# Editing a minibinder against a DUF4375 domain protein

The starting design was a 69-residue minibinder that lay against its target, a DUF4375 domain-containing protein from a Chloroflexota bacterium, using its N-terminal tail, its first and third helices, and the loop after the first helix. All structures and effects of edits described here came from computational prediction, and none were measured.

Target sequence: MSEQPNQDRVAALLKDALDGDLAHIDELRRASQEQLHLAGQALGGELTFGRMTVLRVLRDWRDGKLTNEQVHWWALLMFVGAFPEEWTPYGWRSHFSSQSIQVDYSDDEDVNDIVFELKDLGDFDDEGRIAAEVDNMIRQLSDS

Starting binder sequence: MSFYETREEYLEFVEKKLKEYAKPYPKFSDEDREYLKFLTEAIRKADDIETIKDLYKIQFLAFVEALRR

The binder's third helix set Tyr56, Lys57, Phe60, Leu61 and Val64 against a helical surface of the target that included Phe79, Val80 and Phe116. Its far end reached the target's loop residues Trp87 and Phe96. In the binder's tail, Met1 and Phe3 lay around target Met137, while Phe13 and Lys17 of the first helix faced the target's acidic Asp120 and Asp123. Every edit below was made in the binder, each time on the best design so far.

1. The first design combined p.Glu9Phe, p.Tyr56Ala and p.Leu61Asp. Glu9, in the first helix, had no stable partner. In the third helix, Tyr56 rested against target Phe116 and hydrogen-bonded to Lys119 and Asp120, and Leu61 touched target Phe79. The combination was computed to be strongly unfavorable, and the binder could no longer be placed reliably. Removing an aromatic ring and putting a charge beside a nonpolar patch were both plausible costs, though the edits were not tested separately.

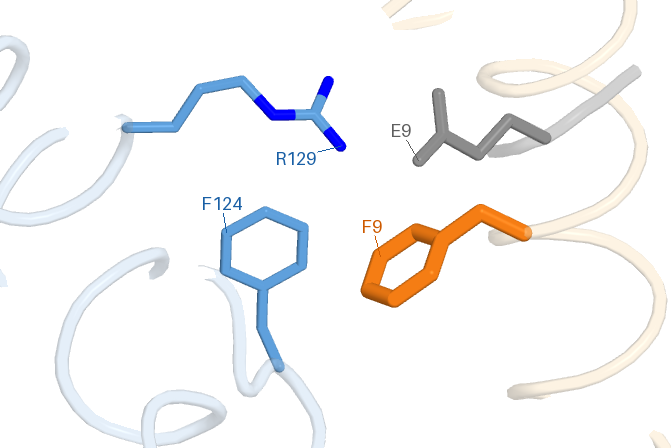
The p.Glu9Phe edit laid onto the earlier pose near target Phe124 and Arg129, with the old side chain gray, the new one orange and target residues blue. These views use one predicted model apiece and draw its polar contacts as dashes; some don't hold up in repeat predictions, and the text doesn't count them.

2. Near the end of the third helix, p.Arg68Tyr replaced an arginine that leaned on target Phe96. Predicted affinity was much lower than for the starting design. No dependable arrangement of the complex emerged, so there were no new contacts to explain the drop.

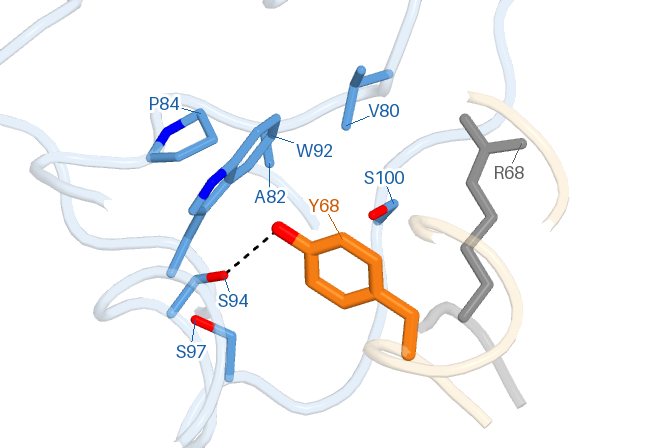
The p.Arg68Tyr edit among target residues including Val80, Pro84, Trp92 and Ser97.

3. The edit p.Tyr25Phe took the hydroxyl off a loop residue that lay against target Pro89, Tyr90 and Gly91. The design came out about level in the prediction and was not kept. Phe25 had no lasting contact, and binder Lys17 traded its salt bridge with target Asp120 for a hydrogen bond to the backbone of target Trp87. The loop contact may have been worth little, or the rearrangement may have made up for it.

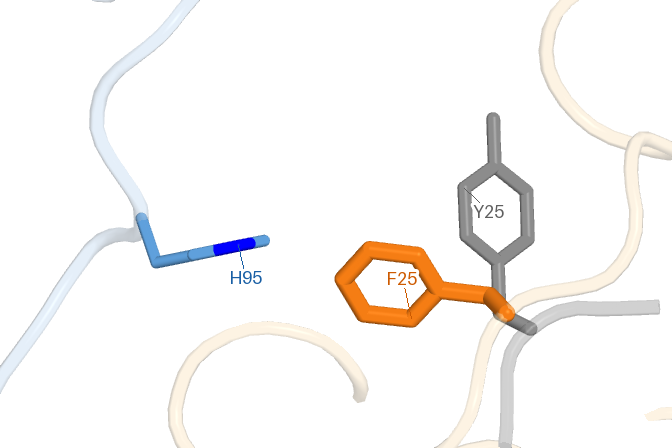
The p.Tyr25Phe edit near target His95, with the old binder laid onto the new pose.

4. Next, p.Glu9Gln neutralized a glutamate with no regular target contact, and p.Leu61Ile reshaped the side chain beside target Phe79. This pair came out behind in the prediction. Gln9 grazed target Arg129 and Ile61 still met Phe79, but the binder's tail changed its hold: Tyr4 gained target Arg129, while Met1 lost target Gln140 and Phe3 lost target Leu121 and Phe124. Isoleucine branches close to the backbone and suits helices less well than leucine, which may have contributed.

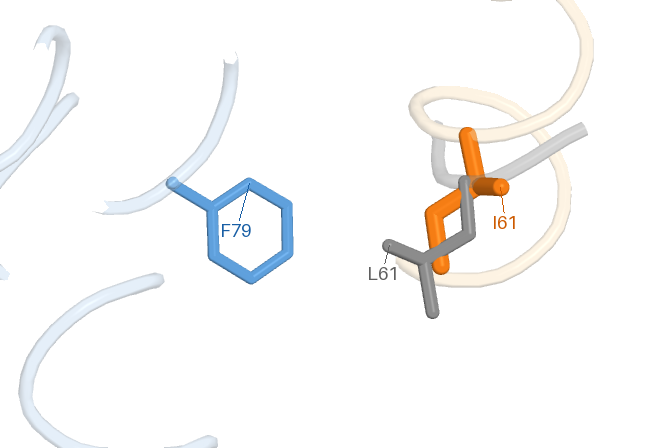
The p.Leu61Ile edit beside target Phe79.

5. At the tip of the tail, p.Met1Asn replaced a methionine nestled against target Asn136, Met137 and Gln140. The edit was computed to be unfavorable, and the binder's position became uncertain. A short, polar asparagine probably could not cover that stretch of target helix as a long, flexible, nonpolar methionine did.

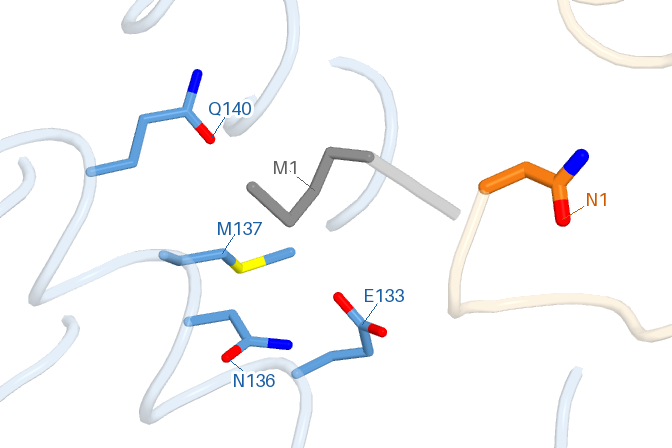
The p.Met1Asn edit laid onto the earlier pose, with target Glu133, Asn136, Met137 and Gln140.

6. At the opposite end, p.Arg69Leu changed the binder's C-terminal residue, which had no consistent contact with the target. Predicted affinity was essentially unchanged, and the starting design stayed in place. Leu69 found no partner either, which probably explained the indifference, although neighboring Arg68 lost its contact with target Phe96.

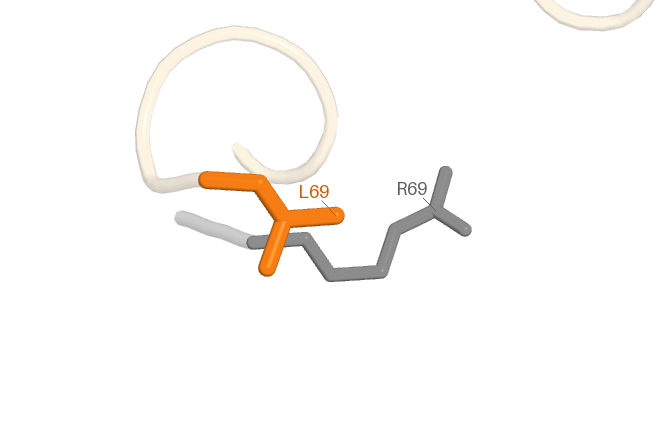
The p.Arg69Leu edit, with no target residue near enough to be drawn.

7. This design carried p.Lys23Asn, p.Pro26Trp and p.Val64Ile. In the binder's loop, Lys23 brushed target Trp87 and Pro26 sat against target Tyr90, while Val64 in the third helix touched target Val80. Together the edits were computed to be neutral, and none was carried forward. Asn23 met target Pro89, Trp26 spread over target Thr88, Pro89 and Trp92, and Ile64 stayed on Val80. Any benefit may have been offset elsewhere, since binder Met1 lost target Gln140 and binder Lys17 lost its salt bridge to Asp120.

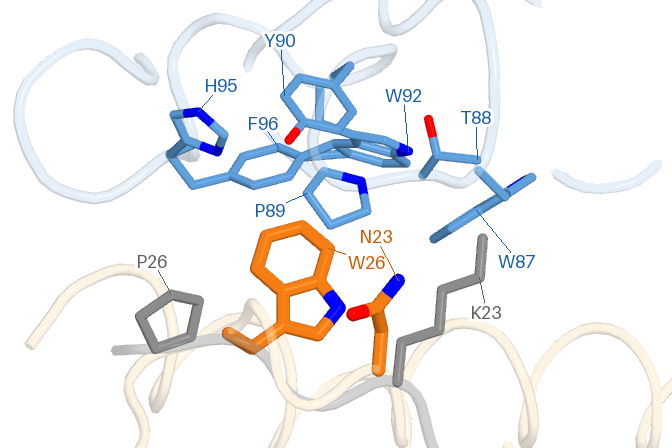
The p.Pro26Trp and p.Lys23Asn edits with target residues including Trp87, Thr88, Pro89, Tyr90 and Trp92.

8. The edits p.Phe3Leu and p.Tyr56Phe trimmed two aromatic residues. Phe3 lay among target Glu117, Leu121, Phe124, Ile130, Glu133 and Met137, and Tyr56 joined a ring contact on target Phe116 with hydrogen bonds to Lys119 and Asp120. Predicted affinity was lower. Leu3 kept a backbone hydrogen bond to target Arg129 but no longer reached Glu117, Leu121 or Met137. Phe56 stayed on Phe116 without the hydrogen bonds. Either the poorer filling or the missing hydroxyl could have been responsible.

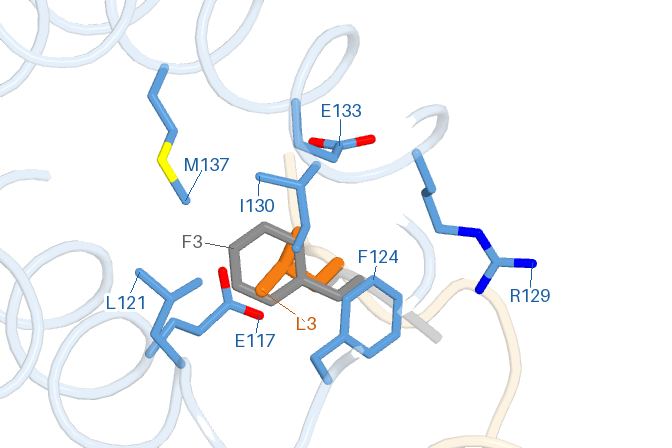
The p.Phe3Leu edit among target Glu117, Leu121, Phe124, Arg129, Ile130, Glu133 and Met137.

9. With p.Lys27Gln and p.Leu67Ile, the changes fell on a loop lysine that skimmed target Ser97 and a third-helix leucine that touched target Phe96. The prediction put this design neither ahead nor behind, and it was set aside. Gln27 had no steady partner and Ile67 preserved the Phe96 contact, so little of importance seemed to have changed.

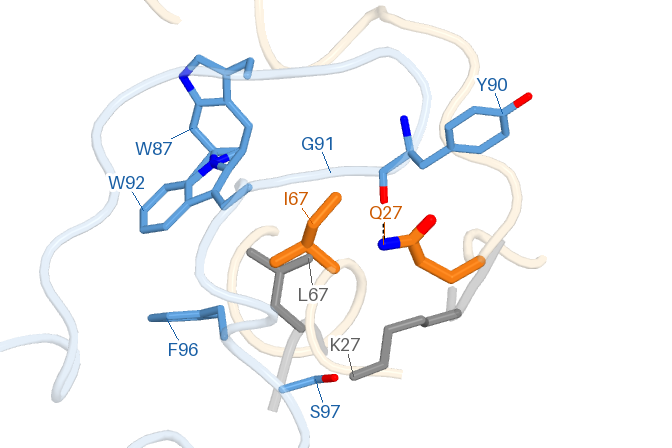
The p.Leu67Ile and p.Lys27Gln edits with target residues including Trp87, Trp92, Phe96 and Ser97.

10. Then p.Tyr4Glu was paired with p.Lys17Tyr. Tyr4 had rested on target Phe124, and Lys17 had formed salt bridges with target Asp120 and Asp123. The design came out far behind in the prediction, with no trustworthy placement on the target. Both edits made the binder more negative near an acidic surface, so poorer charge matching was a reasonable suspect, as was losing the ring at position 4.

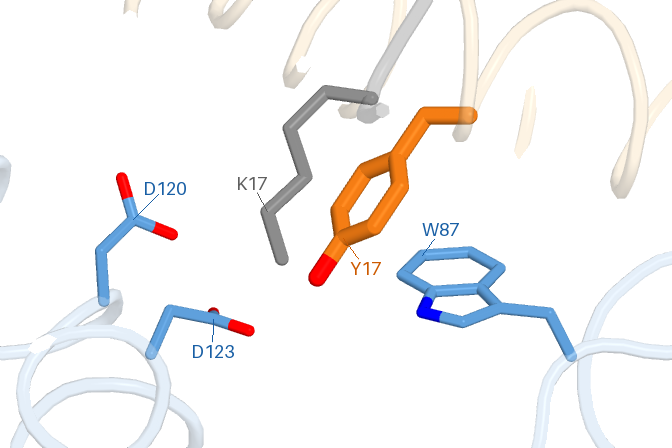
The p.Lys17Tyr edit laid onto the earlier pose, with target Trp87, Asp120 and Asp123.

11. Back in the tail, p.Ser2Val altered a serine in glancing contact with target Glu117 and Glu133, and p.Phe3Tyr added a hydroxyl to the ring lying against target Leu121, Ile130 and Met137. The pair was computed to be unfavorable. Val2 only skimmed Glu133, and Tyr3 gave up the close fit for faint contact with target Arg129 and Glu133. Taken with design 8, this suggested that the site preferred phenylalanine to a smaller or more polar residue, though neither replacement was tried alone.

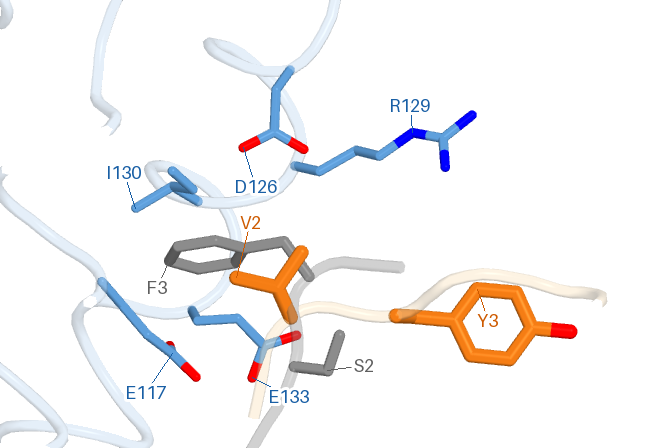
The p.Phe3Tyr and p.Ser2Val edits near target Glu117, Arg129, Ile130 and Glu133, with the old binder laid onto the new pose.

12. Three arginines arrived through p.Ser2Arg, p.Phe13Arg and p.Lys53Arg. Ser2 had lightly touched target Glu117 and Glu133, Phe13 had lain against target Asp120 and Asp123, and Lys53 had just reached Glu117. Predicted affinity was higher, making this the best design so far. The binder shifted, and Arg13 formed a salt bridge with Glu117 while also lying against the target's like-charged Arg129. Arg2 grazed target Gln140, and Arg53 had no stable partner. Binder Lys17 gained a salt bridge to target Asp126, although binder Phe3 lost part of its hold. Added positive charge probably suited this acidic face, but no single edit could be credited.

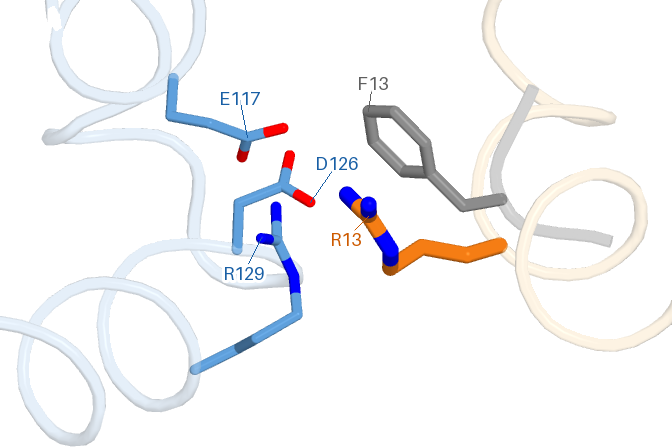
The p.Phe13Arg edit near target Glu117, Asp126 and Arg129, with the old binder laid onto the new pose.

13. With those arginines carried forward, p.Phe60Leu changed a third-helix residue surrounded by target Leu76, Phe79, Val80, Phe116 and Lys119. This single edit was computed to be highly unfavorable, and it left the binder without a well-defined position. Leucine is also nonpolar, so the pocket appeared to depend on the particular size and flat shape of phenylalanine.

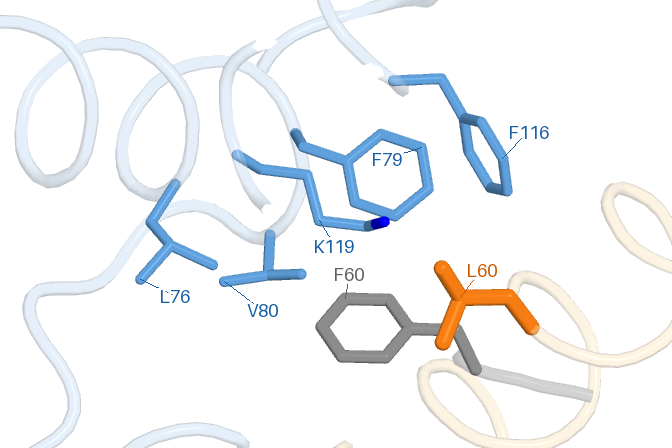
The p.Phe60Leu edit among target Leu76, Phe79, Val80, Phe116 and Lys119.

14. Another design combined p.Arg13Tyr, p.Lys27Leu and p.Arg68Val. Arg13 held the salt bridge to target Glu117, Lys27 had no regular partner, and Arg68 touched target Phe96 and Ser98, hydrogen-bonding to the latter's backbone. Predicted affinity fell far below that of design 12. In a shifted pose, Tyr13 lay against target Asp120 and Phe124 and bonded to the Phe124 backbone, Leu27 stayed unengaged, and Val68 touched target Phe96 and Ser97. Binder Arg53 picked up Glu117, but binder Lys17 lost Asp126. Weaker charge pairing along the first helix may have been part of the cost.

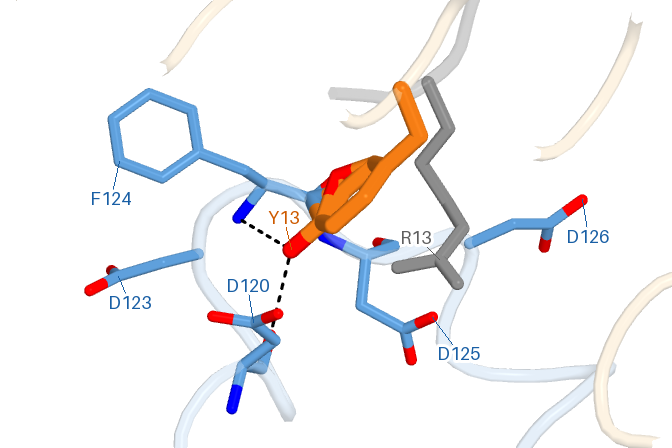
The p.Arg13Tyr edit near target Asp120, Asp123, Phe124 and Asp126, with the old binder laid onto the new pose.

15. On its own, p.Leu61Tyr put an aromatic ring where leucine had touched target Phe79. It came out ahead in the prediction and became part of the best design so far. Tyr61 kept the same partner, perhaps covering it better with its longer reach. The distant tail also adjusted: Met1 exchanged target Met137 for Asp110, and Arg2 gained backbone hydrogen bonds with target Asn136 and Gln140. The gain belonged to this edit, but its cause may have been partly indirect.

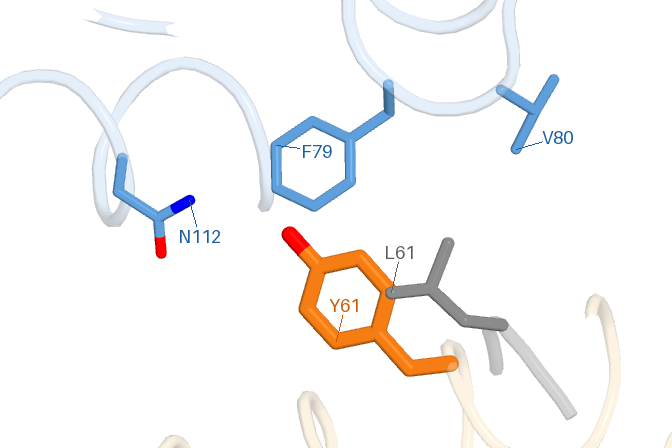
The p.Leu61Tyr edit with target Phe79, Val80 and Asn112.

16. The edits p.Tyr56His and p.Phe60Tyr exchanged one ring for another on neighboring turns of the third helix. Tyr56 had touched target Phe116 and hydrogen-bonded to Asp120, and Phe60 had sat among target Phe79, Val80, Phe116 and Lys119. The prediction placed this design far behind design 15. The binder moved, His56 kept only Phe116, and Tyr60 lost Val80 while reaching target Trp87. Binder Tyr4 and Glu5 also lost backbone hydrogen bonds with target Glu133. Histidine may have been too short to reach Asp120, and a hydroxyl may have fitted poorly in the largely nonpolar pocket.

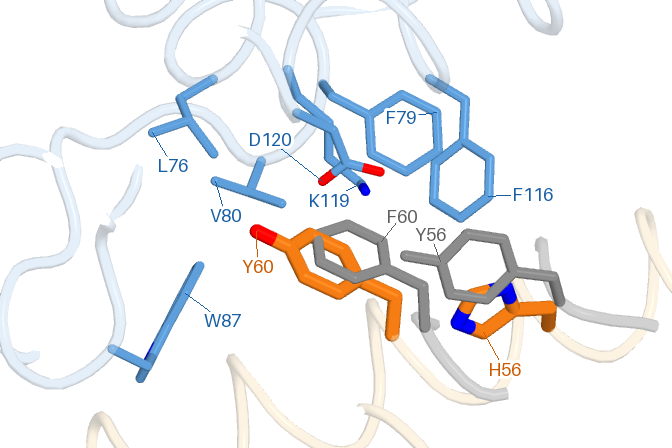
The p.Phe60Tyr and p.Tyr56His edits with target residues including Phe79, Val80, Trp87, Phe116 and Asp120.

17. Here p.Tyr61Lys accompanied p.Arg68Tyr. Tyr61 lay on target Phe79, while Arg68 now touched target Phe96 and Ser97 and hydrogen-bonded to the backbone of Val80. The pair was computed to be favorable, and both edits were kept. Lys61 still rested on Phe79, presumably through the hydrocarbon part of its side chain. Tyr68 settled among target Pro84, Trp87, His95 and Phe96, with a hydrogen bond to the Glu85 backbone, and binder Arg13 gained a salt bridge to target Asp120. The same tyrosine had fared very poorly in design 2, so its fit in these loops probably depended on Lys61, the earlier retained edits or the shifted pose.

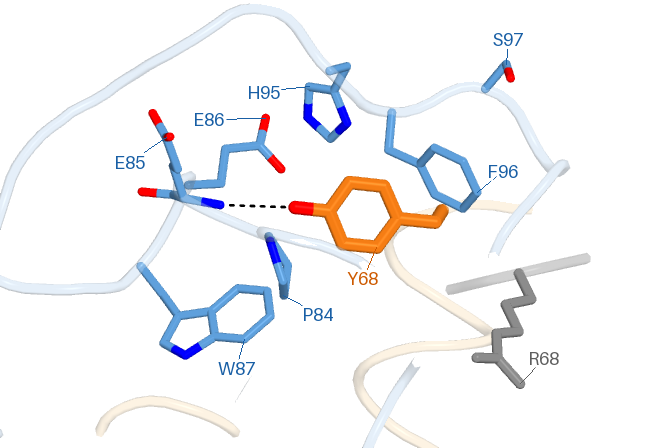
The p.Arg68Tyr edit with target residues including Pro84, Glu85, Trp87, His95 and Phe96.

18. The edits p.Arg13Lys and p.Lys57Asn altered two basic residues. Arg13 bridged target Glu117 and Asp120 and touched Ile130. Lys57 lay along target Phe79 and Phe116, with a hydrogen bond to Asn112 and a salt bridge to Asp113. Predicted affinity was much lower, and the complex was too uncertain to show new contacts. Lysine may not have spanned the acids as arginine's broad tip did, and asparagine lacked lysine's length and charge, so either edit could have hurt.

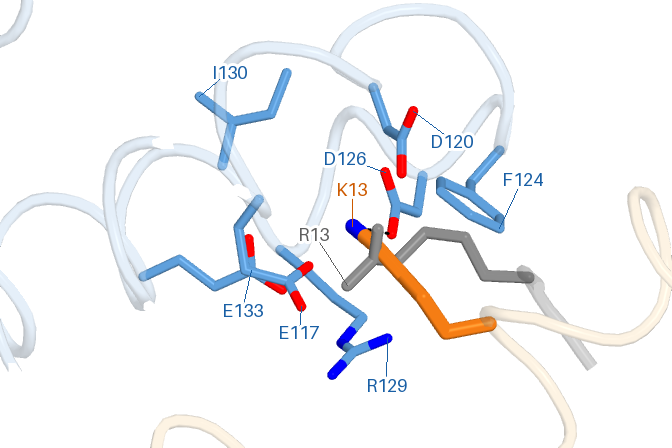
The p.Arg13Lys edit with target residues including Glu117, Asp120, Arg129 and Ile130.

Design 17 was the best overall and came out far ahead of the starting design in the prediction, with a confidently modelled interface. It differed from the start by p.Ser2Arg, p.Phe13Arg, p.Lys53Arg, p.Leu61Lys and p.Arg68Tyr.

Final binder sequence: MRFYETREEYLERVEKKLKEYAKPYPKFSDEDREYLKFLTEAIRKADDIETIRDLYKIQFKAFVEALYR

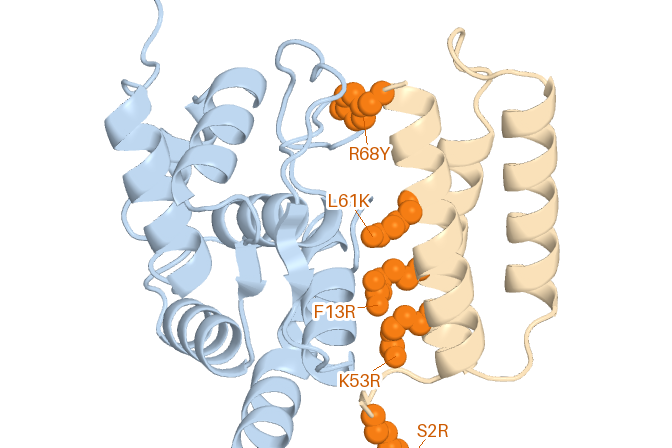
The whole final complex, with the target pale blue, the binder pale orange and the side chains that differ from the start as orange spheres.

Against this target, the predictions favored a helix with phenylalanine at binder position 60, filling the pocket formed by target Leu76, Phe79, Val80 and Phe116. Beside it they favored residues that combined nonpolar contact with a polar tip: binder Tyr56 reaching target Asp120, and binder Lys57 reaching target Asn112 and Asp113. Binder position 61 accepted tyrosine or lysine against target Phe79. Tyrosine at position 68 suited the target loops around Trp87 and Phe96, but only in the later design.

The predictions also favored positive charge facing the target's acidic helix, where binder Arg13 and Arg53 finally paired with Glu117, and Arg13 with Asp120 as well. In the binder's tail they favored nonpolar Met1 and Phe3 near target Met137. The edits tried at binder positions 23, 25, 26, 27, 64, 67 and 69 made little net difference. The clearest things to avoid were leucine at position 60 and asparagine at position 1. Combined edits also argued against adding a hydroxyl to Phe3 or Phe60, replacing Tyr56, and removing the basic side chains at positions 13, 17 and 57.